# Substitutions in a nanobody directed at the uDENN domain of SMCR8

The starting design is a 118-residue nanobody that sits against the uDENN domain of the human guanine nucleotide exchange protein SMCR8, using its three complementarity-determining regions (CDRs) and part of its framework. All structures and binding outcomes described here are computed, and none has experimental support.

Target sequence: LSGAKFSRDFILISEFSEQVGPQPLLTIPNDTKVFGTFDLNYFSLRIMSVDYQASFVGHPPGSAYPKLNFVEDSKVVLGDSKEGAFAYVHHLTLYDLEARGFVRPFCMAYISADQHKIMQQFQELSAEFSRASECLKTGNRKAFAGELEKKLKDLDYTRTVLHTETEIQKKAN

Starting nanobody: QVQLVESGGGLVQPGGSLRLSCAASGFTFSNAPITWVRQAPGKGPEWIAVILDDGSLHRTDSTKGRFTISRDNAKNTLYLQMTSLKPEDTALYYCAKKEHPNSRGGYRGPGTQVTVSS

Backbone model:
């Protein structure tokens, strides 16, 4: 592969935006000197666009409401000679009220110029990124439930106001 | 000086086909990922597809199998071939690119209107 366009290993987190498509969300470390000429926008397109086998996963026992397109995490290793990079790529889905179907794809990638390191450390990377993914999902579910409850209250208030205005108009007629 | 100019839109019946073009200038076309985005009346923008400089492409699920993105580097032109058009495909279609690596902003064209109606 070509020489690397970055000075050390880093983590890229990317999201799918309904408006602009795949894009970088953040990096770890958040230090522009690390990246050199590495193209985060391009690489976000690459890693978010990798085909992965999606599995519909039922909700916890006692729930039979699979309206949300929840997709199980997937993991892949890829190389990209244009950027001089190899990556462990971990795909996950989080709940998002602003996303179509209330789910939004995300991707966490560990990026290195050293293919051997990625391959040797795959099990460790998989374990750590899976743990991080479960932490994110746990917090996201709590936040999403709270935001959903606020939305339901706002909608119910609007409905009540509209119903009241309709009843006032009926009595006036 | 970047310019993106779309054409090929129009009125078409459900089930019909259209090919949209995006003529590009002011940058090295062959090196840039360029996307198609659409915006239906009263809705926000919806990303559709991108084609990368190596020819790999990625598409949103809602148009997968019906829309095909391609590029002709000799003509500096991006294409969107649309088939099996539905009323819900009615939108302003435009192409877009990022200004720089890592930039949030970019360039878009004025768009071409596609209307699917009987």
């Amino acid at each position: 592969l070509s020489g690397a366009k970055f000075s050390r290993d880093f983590i890229l987190i990317s999201e799918f935006s309904e408006q602009v498509g795949p894009q970088p969300l953040l990096t770890i470390p958040n230090d522009t000197k690390v990246f050199g000429t590495f193209d985060l926008n391009y690489f976000s397109l690459r890693i978010m666009s990798v085909d992965y086998q999606a599995s519909f996963v039922g909700h916890p026992p006692g729930s039979a409401y699979p309206k949300l397109n929840f997709v199980e995490d997937s993991k892949v290793v890829l190389g990209d000679s244009k950027e001089g990079a190899f990556a462990y790529v971990h795909h996950l889905t989080l709940y998002d009220l602003e996303a179509r179907g209330f789910v939004r794809p995300f991707c966490m990638a560990y990026i290195s110029a050293d293919q051997h390191k990625i391959m040797q450390q795959f099990q460790e990377l998989s374990a750590e990124f899976s743990r991080a993914s479960e932490c994110l999902k746990t917090g996201n579910r709590k936040a999403f439930a709270g935001e959903l409850e606020k939305k339901l209250k706002d909608l119910d208030y609007t409905r009540t106001v509209l119903h009241t205005e309709t009843e006032i108009q009926k009595k006036a007629n | 000086q970047v310019q993106l100019v779309e054409s090929g839109g129009g009125l078409v019946q459900p089930g019909g086909s259209l090919r949209l073009s995006c003529a590009a200038s002011g940058f090295t076309f062959s090196n840039a990922p360029i996307t198609w985005v659409r915006q239906a009346p009263g809705k926000g923008p919806e990303w559709i597809a991108v084609i990368l400089d190596d020819g790999s492409l990625h598409r949103t699920d809602s148009t997968k199998g019906r829309f095909t993105i391609s590029r002709d580097n000799a003509k500096n032109t991006l294409y969107l071939q649309m088939t099996s058009l539905k009323p819900e495909d009615t939108a302003l279609y435009y192409c877009a690119k990022k200004e720089h690596p890592n930039s949030r902003g970019g360039y878009r064209g004025p768009g071409t209107q596609v209307t699917v109606s009987s």

Numbering is sequential along each chain and follows no antibody scheme. In the binder's framework, W47 lies against target F16, V20, G21 and P22. Binder P33, V50 and L52 gather around L45 on a target helix, while binder D53 forms a salt bridge with target K82. CDR3 follows the target from D39 to N41. Each mutant is made from, and compared with, the current lead, initially this design.

## H100E, N102L and G105S

The first mutant combines H to E at position 100, N to L at position 102 and G to S at position 105, and is predicted to bind far worse. Previously, N102 hydrogen-bonds to the backbone of target L40, H100 grazes target N41, and G105 has no stable contact. The mutant cannot be placed reliably, so its contacts cannot explain the loss.

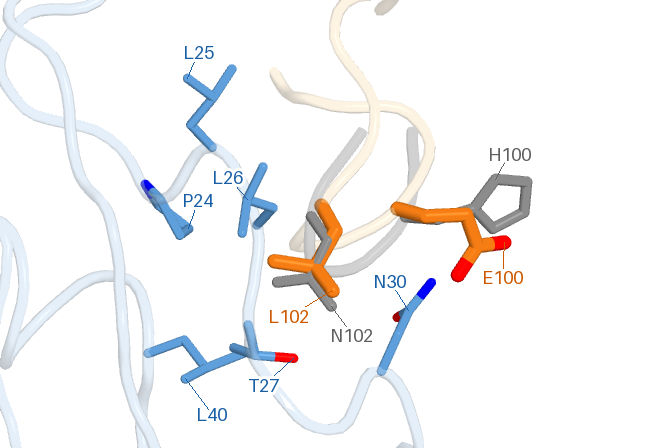
N102L and H100E near target P24 to T27, N30 and L40, with the old binder overlaid on the new pose (old side chains gray, new orange, target blue). These views use one predicted model apiece and draw its polar contacts as dashes; a bond that most other predictions lack is treated as absent in the text.

## P101N

With P to N at position 101, predicted binding is slightly improved. Packing against target D39 gives way to a backbone hydrogen bond to target N41, and the backbones of binder E99 and N31 gain bonds to target N41 and K82, respectively. Removing the proline ring may let CDR3 adjust. This mutant becomes the current lead.

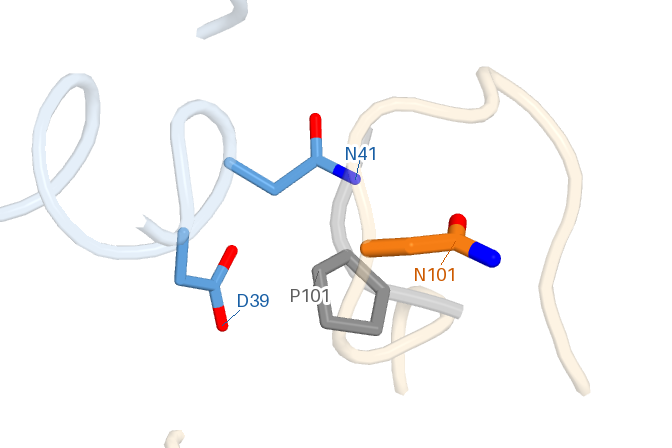
P101N beside target D39 and N41.

## H58F, N101P and G106W

Combining H to F at position 58, N to P at position 101 and G to W at position 106 is predicted to be beneficial. Where histidine only skims target M48 and S49, F58 rests against P22 and S49. W106 just reaches target V20, and the restored proline returns to target D39. Added nonpolar contact may explain the gain, although no substitution is isolated. All three are carried forward.

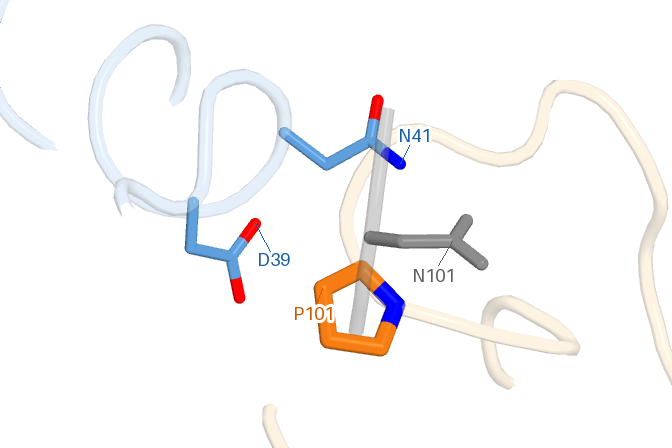
N101P beside target D39 and N41.

## S56I

The mutant with S to I at position 56 is predicted to bind more tightly and becomes the current lead. This CDR2 residue trades a hydrogen bond to target R46 for light contact with R46 and S49. Isoleucine may shelter the aliphatic part of the arginine, but such faint contacts explain little.

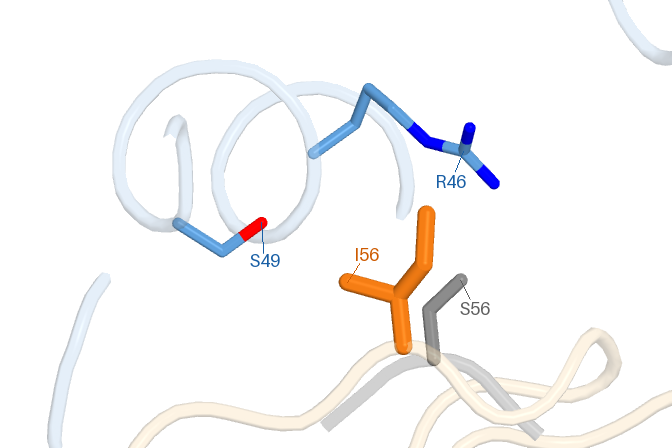
S56I next to target R46 and S49.

## N31D

In CDR1, N to D at position 31 is predicted to be neutral and is not retained. Both residues bond to target K82 through their backbone, which may make the side chain unimportant.

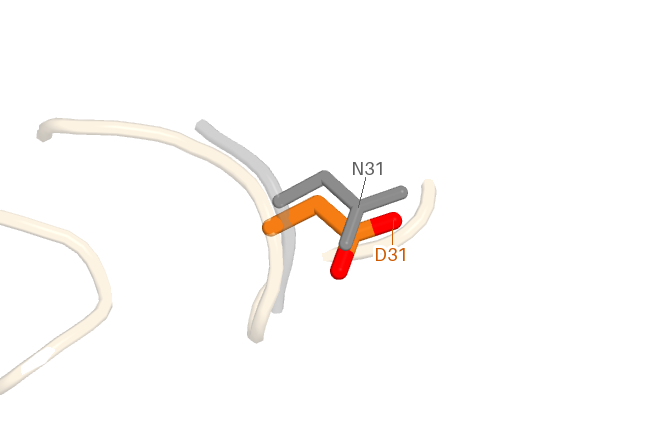
N31D, with no target residue near enough to be drawn.

## K98Q

Predicted binding is reduced by K to Q at position 98. Glutamine keeps lysine's packing against target N41 and adds a hydrogen bond, but binder F58 moves from target F16 and P22 toward L45. This rearrangement, or the lost positive charge, may outweigh the new bond.

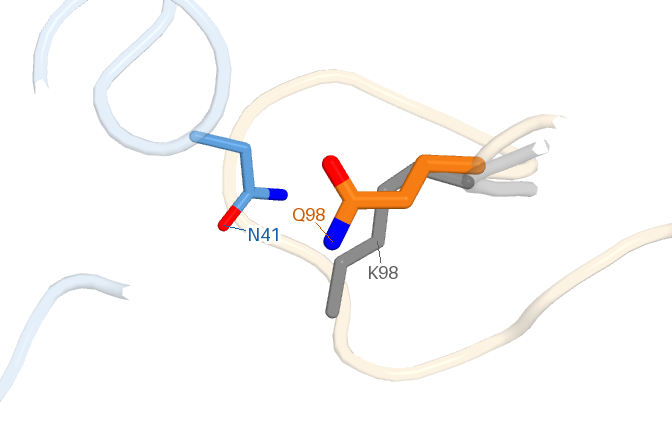
K98Q against target N41.

## P33F, P101H and N102Q

Together, P to F at position 33, P to H at position 101 and N to Q at position 102 leave predicted binding essentially unchanged. F33 extends its reach from target L45 to N41 and Y42, H101 adds hydrogen bonds along target D39 to N41, and Q102 stretches to target F35 and G36. The extra contacts may be offset by the flexibility of losing two prolines. The current lead stands.

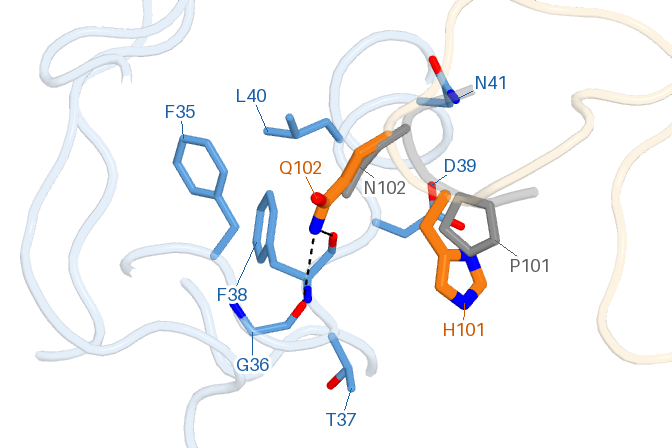
N102Q and P101H along target F35 to N41.

## S103Y, R104H and W106V

A mutant carrying S to Y at position 103, R to H at position 104 and W to V at position 106 is predicted to bind much more weakly. Position 103 keeps its backbone bond to target N41, but position 104 exchanges a hydrogen bond to target Q23 for packing against P24. V106 falls short of target V20, and binder N102 loses its bonds to the target backbone. Disturbance across CDR3 is a plausible cause.

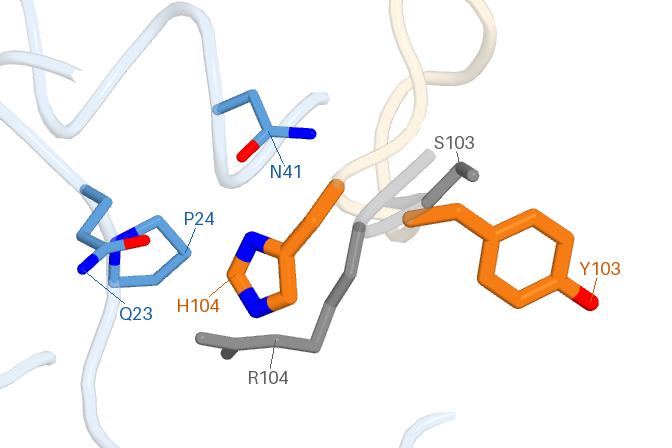
R104H and S103Y with target Q23, P24 and N41.

## I56V

Changing I to V at position 56 is predicted to be neutral. Valine brushes target R46 and S49 just as isoleucine does, suggesting that either branched, nonpolar side chain suffices. Isoleucine stays.

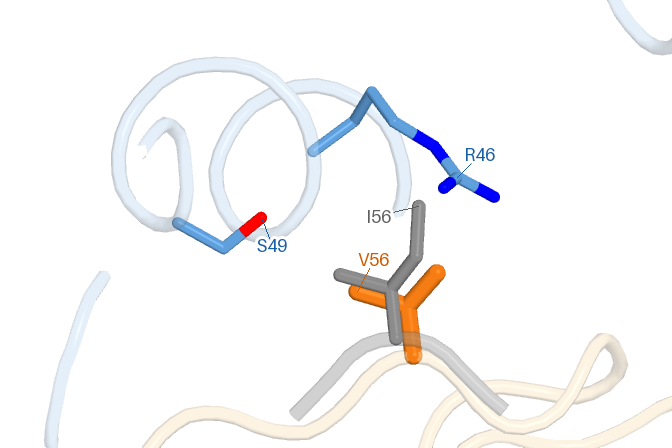
I56V next to target R46 and S49.

## V50F

In CDR2, V to F at position 50 is predicted to be deleterious. Valine contacts target L45, whereas phenylalanine also covers P22 and S49, and binder F58 loses its hold on both of these and on target F16. The larger ring appears to compete with its neighbour for the same surface.

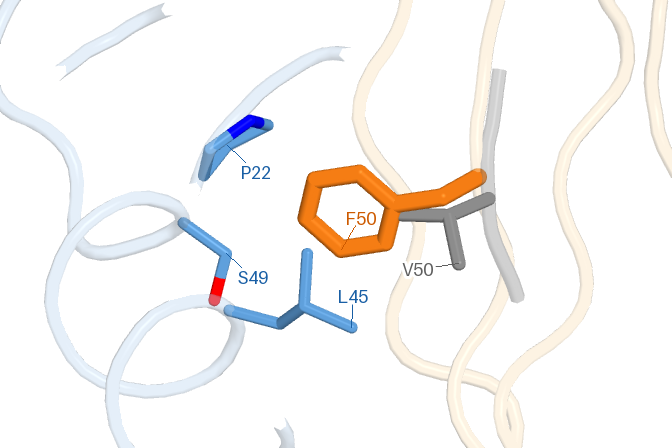
V50F among target P22, L45 and S49.

## L52Q

With L to Q at position 52, the nanobody is predicted to bind worse. Leucine lies against target L45 and R46, while glutamine only grazes Y42 and L45. The pose shifts, separating binder P33 from target L45 and breaking the salt bridge to target K82. A polar amide seems poorly suited to this nonpolar patch.

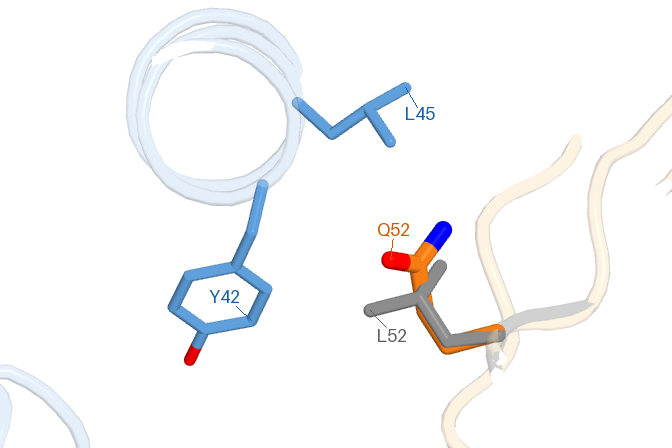
L52Q near target Y42 and L45, with the old binder overlaid on the new pose.

## N31Y, I56D and S103N

Predicted binding is reduced when N to Y at position 31, I to D at position 56 and S to N at position 103 are combined. D56 gains a salt bridge to target R46, and N103 keeps the backbone bond to target N41. However, position 31 loses its bond to target K82, and binder N102 lets go of target F38 and L40. These losses may outweigh the charge pair, but no single substitution can be blamed.

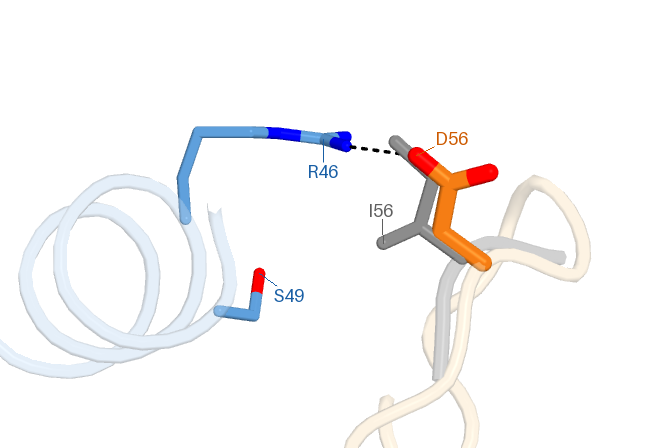
I56D next to target R46 and S49.

## W106I

The substitution of W to I at position 106 is predicted to be deleterious. The light contact with target V20 disappears, as does the bond from binder N102 to the backbone of target F38. These small changes do not establish a cause.

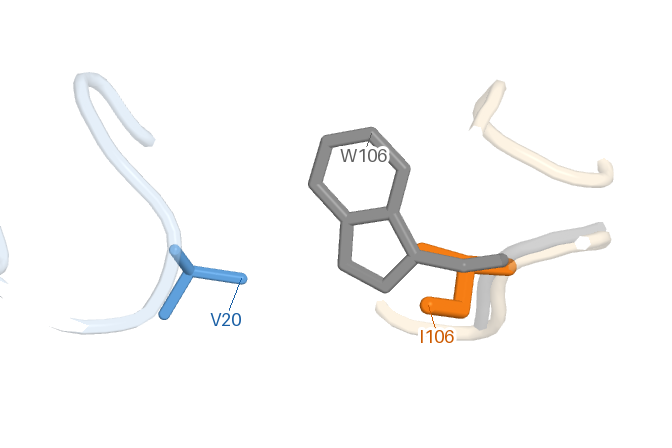
W106I near target V20.

## W106V

Predicted binding is about unchanged by W to V at position 106, and tryptophan stays. Valine gives up the same contacts with target V20 and F38 as isoleucine, so those losses do not explain the difference between them. The result also suggests that the earlier large drop involves the substitutions at positions 103 or 104.

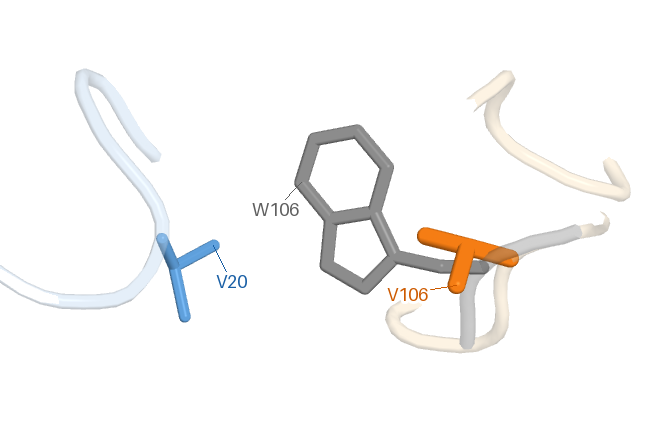
W106V near target V20.

## N102Q

On its own, N to Q at position 102 is predicted to be neutral. The longer amide bonds to the target backbone at G36 and F38 instead of F38 and L40, and lies against F35 as well as L40. The arrangements appear equivalent, and the current lead is kept.

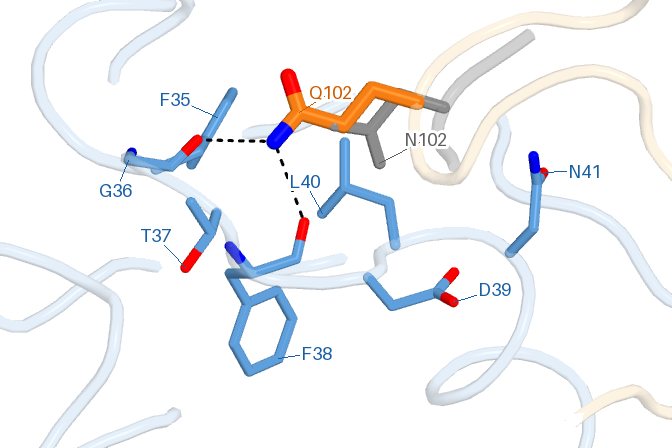
N102Q along target F35 to N41.

## N102I

The mutant with N to I at position 102 is predicted to bind about as well as the current lead, which stands. Isoleucine gives up the side-chain hydrogen bonds but still rests on target L40, whose backbone gains a bond to that of binder P101. The asparagine's bonds therefore seem replaceable.

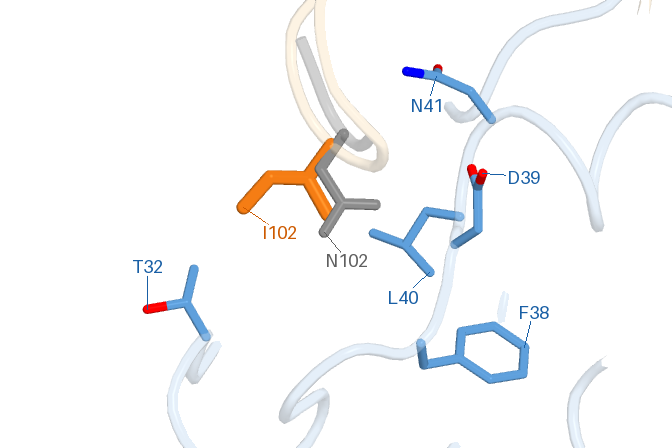
N102I with target T32 and F38 to N41.

## N31D, L57T and K98R

Predicted binding is improved by combining N to D at position 31, L to T at position 57 and K to R at position 98, and all three are kept. D31 now only grazes target K82, position 57 has no stable contact before or after, and R98 lies against target N41 as lysine does. The earlier neutral result for D31 points toward positions 57 or 98, or a joint effect, but the contacts do not explain the gain.

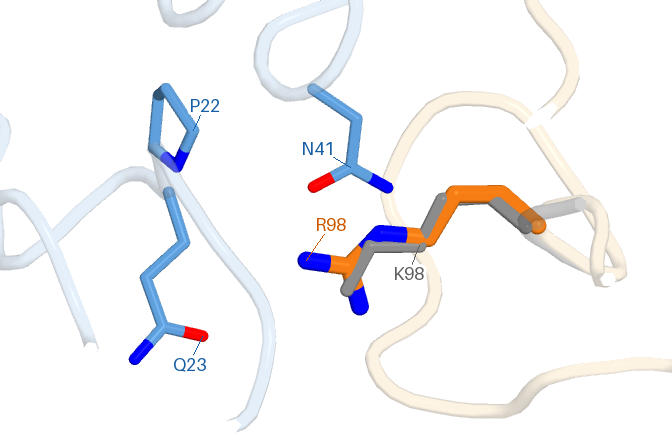
K98R with target P22, Q23 and N41.

## W106F

Changing W to F at position 106 is predicted to be neutral and is not carried forward. Tryptophan now sits against target V20, and the smaller ring appears to serve equally well there, although binder N102 loses its bond to target F38.

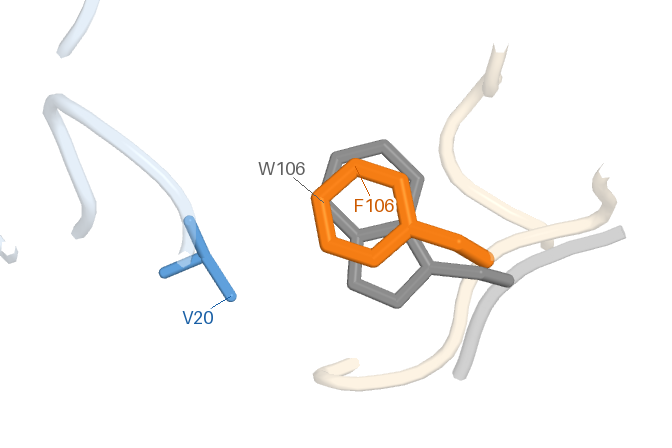
W106F against target V20.

## The final design and what the target favors

The best design is the mutant that introduces D31, T57 and R98, on top of I56, F58 and W106. It is predicted to bind far better than the start, with a confidently modelled interface.

Final nanobody: QVQLVESGGGLVQPGGSLRLSCAASGFTFSDAPITWVRQAPGKGPEWIAVILDDGITFRTDSTKGRFTISRDNAKNTLYLQMTSLKPEDTALYYCAKREHPNSRGWYRGPGTQVTVSS

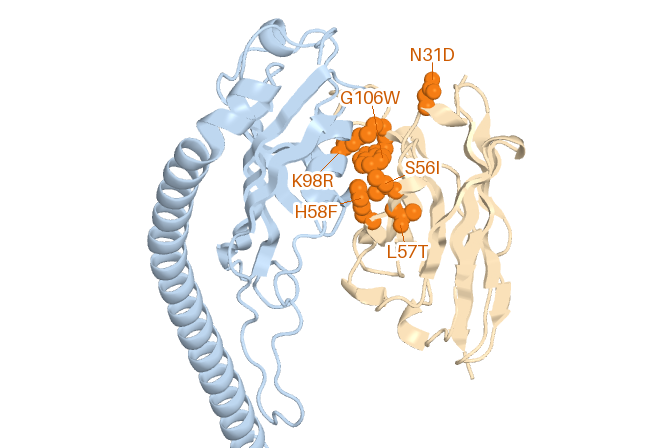
The final complex, with the target pale blue, the binder pale orange and side chains that differ from the start as orange spheres.

The predictions favor a nonpolar core, with binder W47 over target F16 and V20 to P22, and binder P33, V50 and L52 around target L45. Beside it, they favor isoleucine or valine at position 56, while F58, against target S49, is supported only in combination. Binder D53 and D54 pair with target K82 and R46, although they, like W47, are never varied.

In CDR3, the favored arrangement keeps positions 101 to 103 along target F38 to N41, a long basic residue at position 98, and R104 bonded to target Q23. Position 102 accepts asparagine, glutamine or isoleucine, and position 106 accepts tryptophan, phenylalanine or valine. The predictions disfavor a bulky ring at position 50, glutamine at 52 or 98, and isoleucine at 106. They also suggest caution with binder H100, S103, R104 and G105, which are altered only in combinations predicted to bind worse.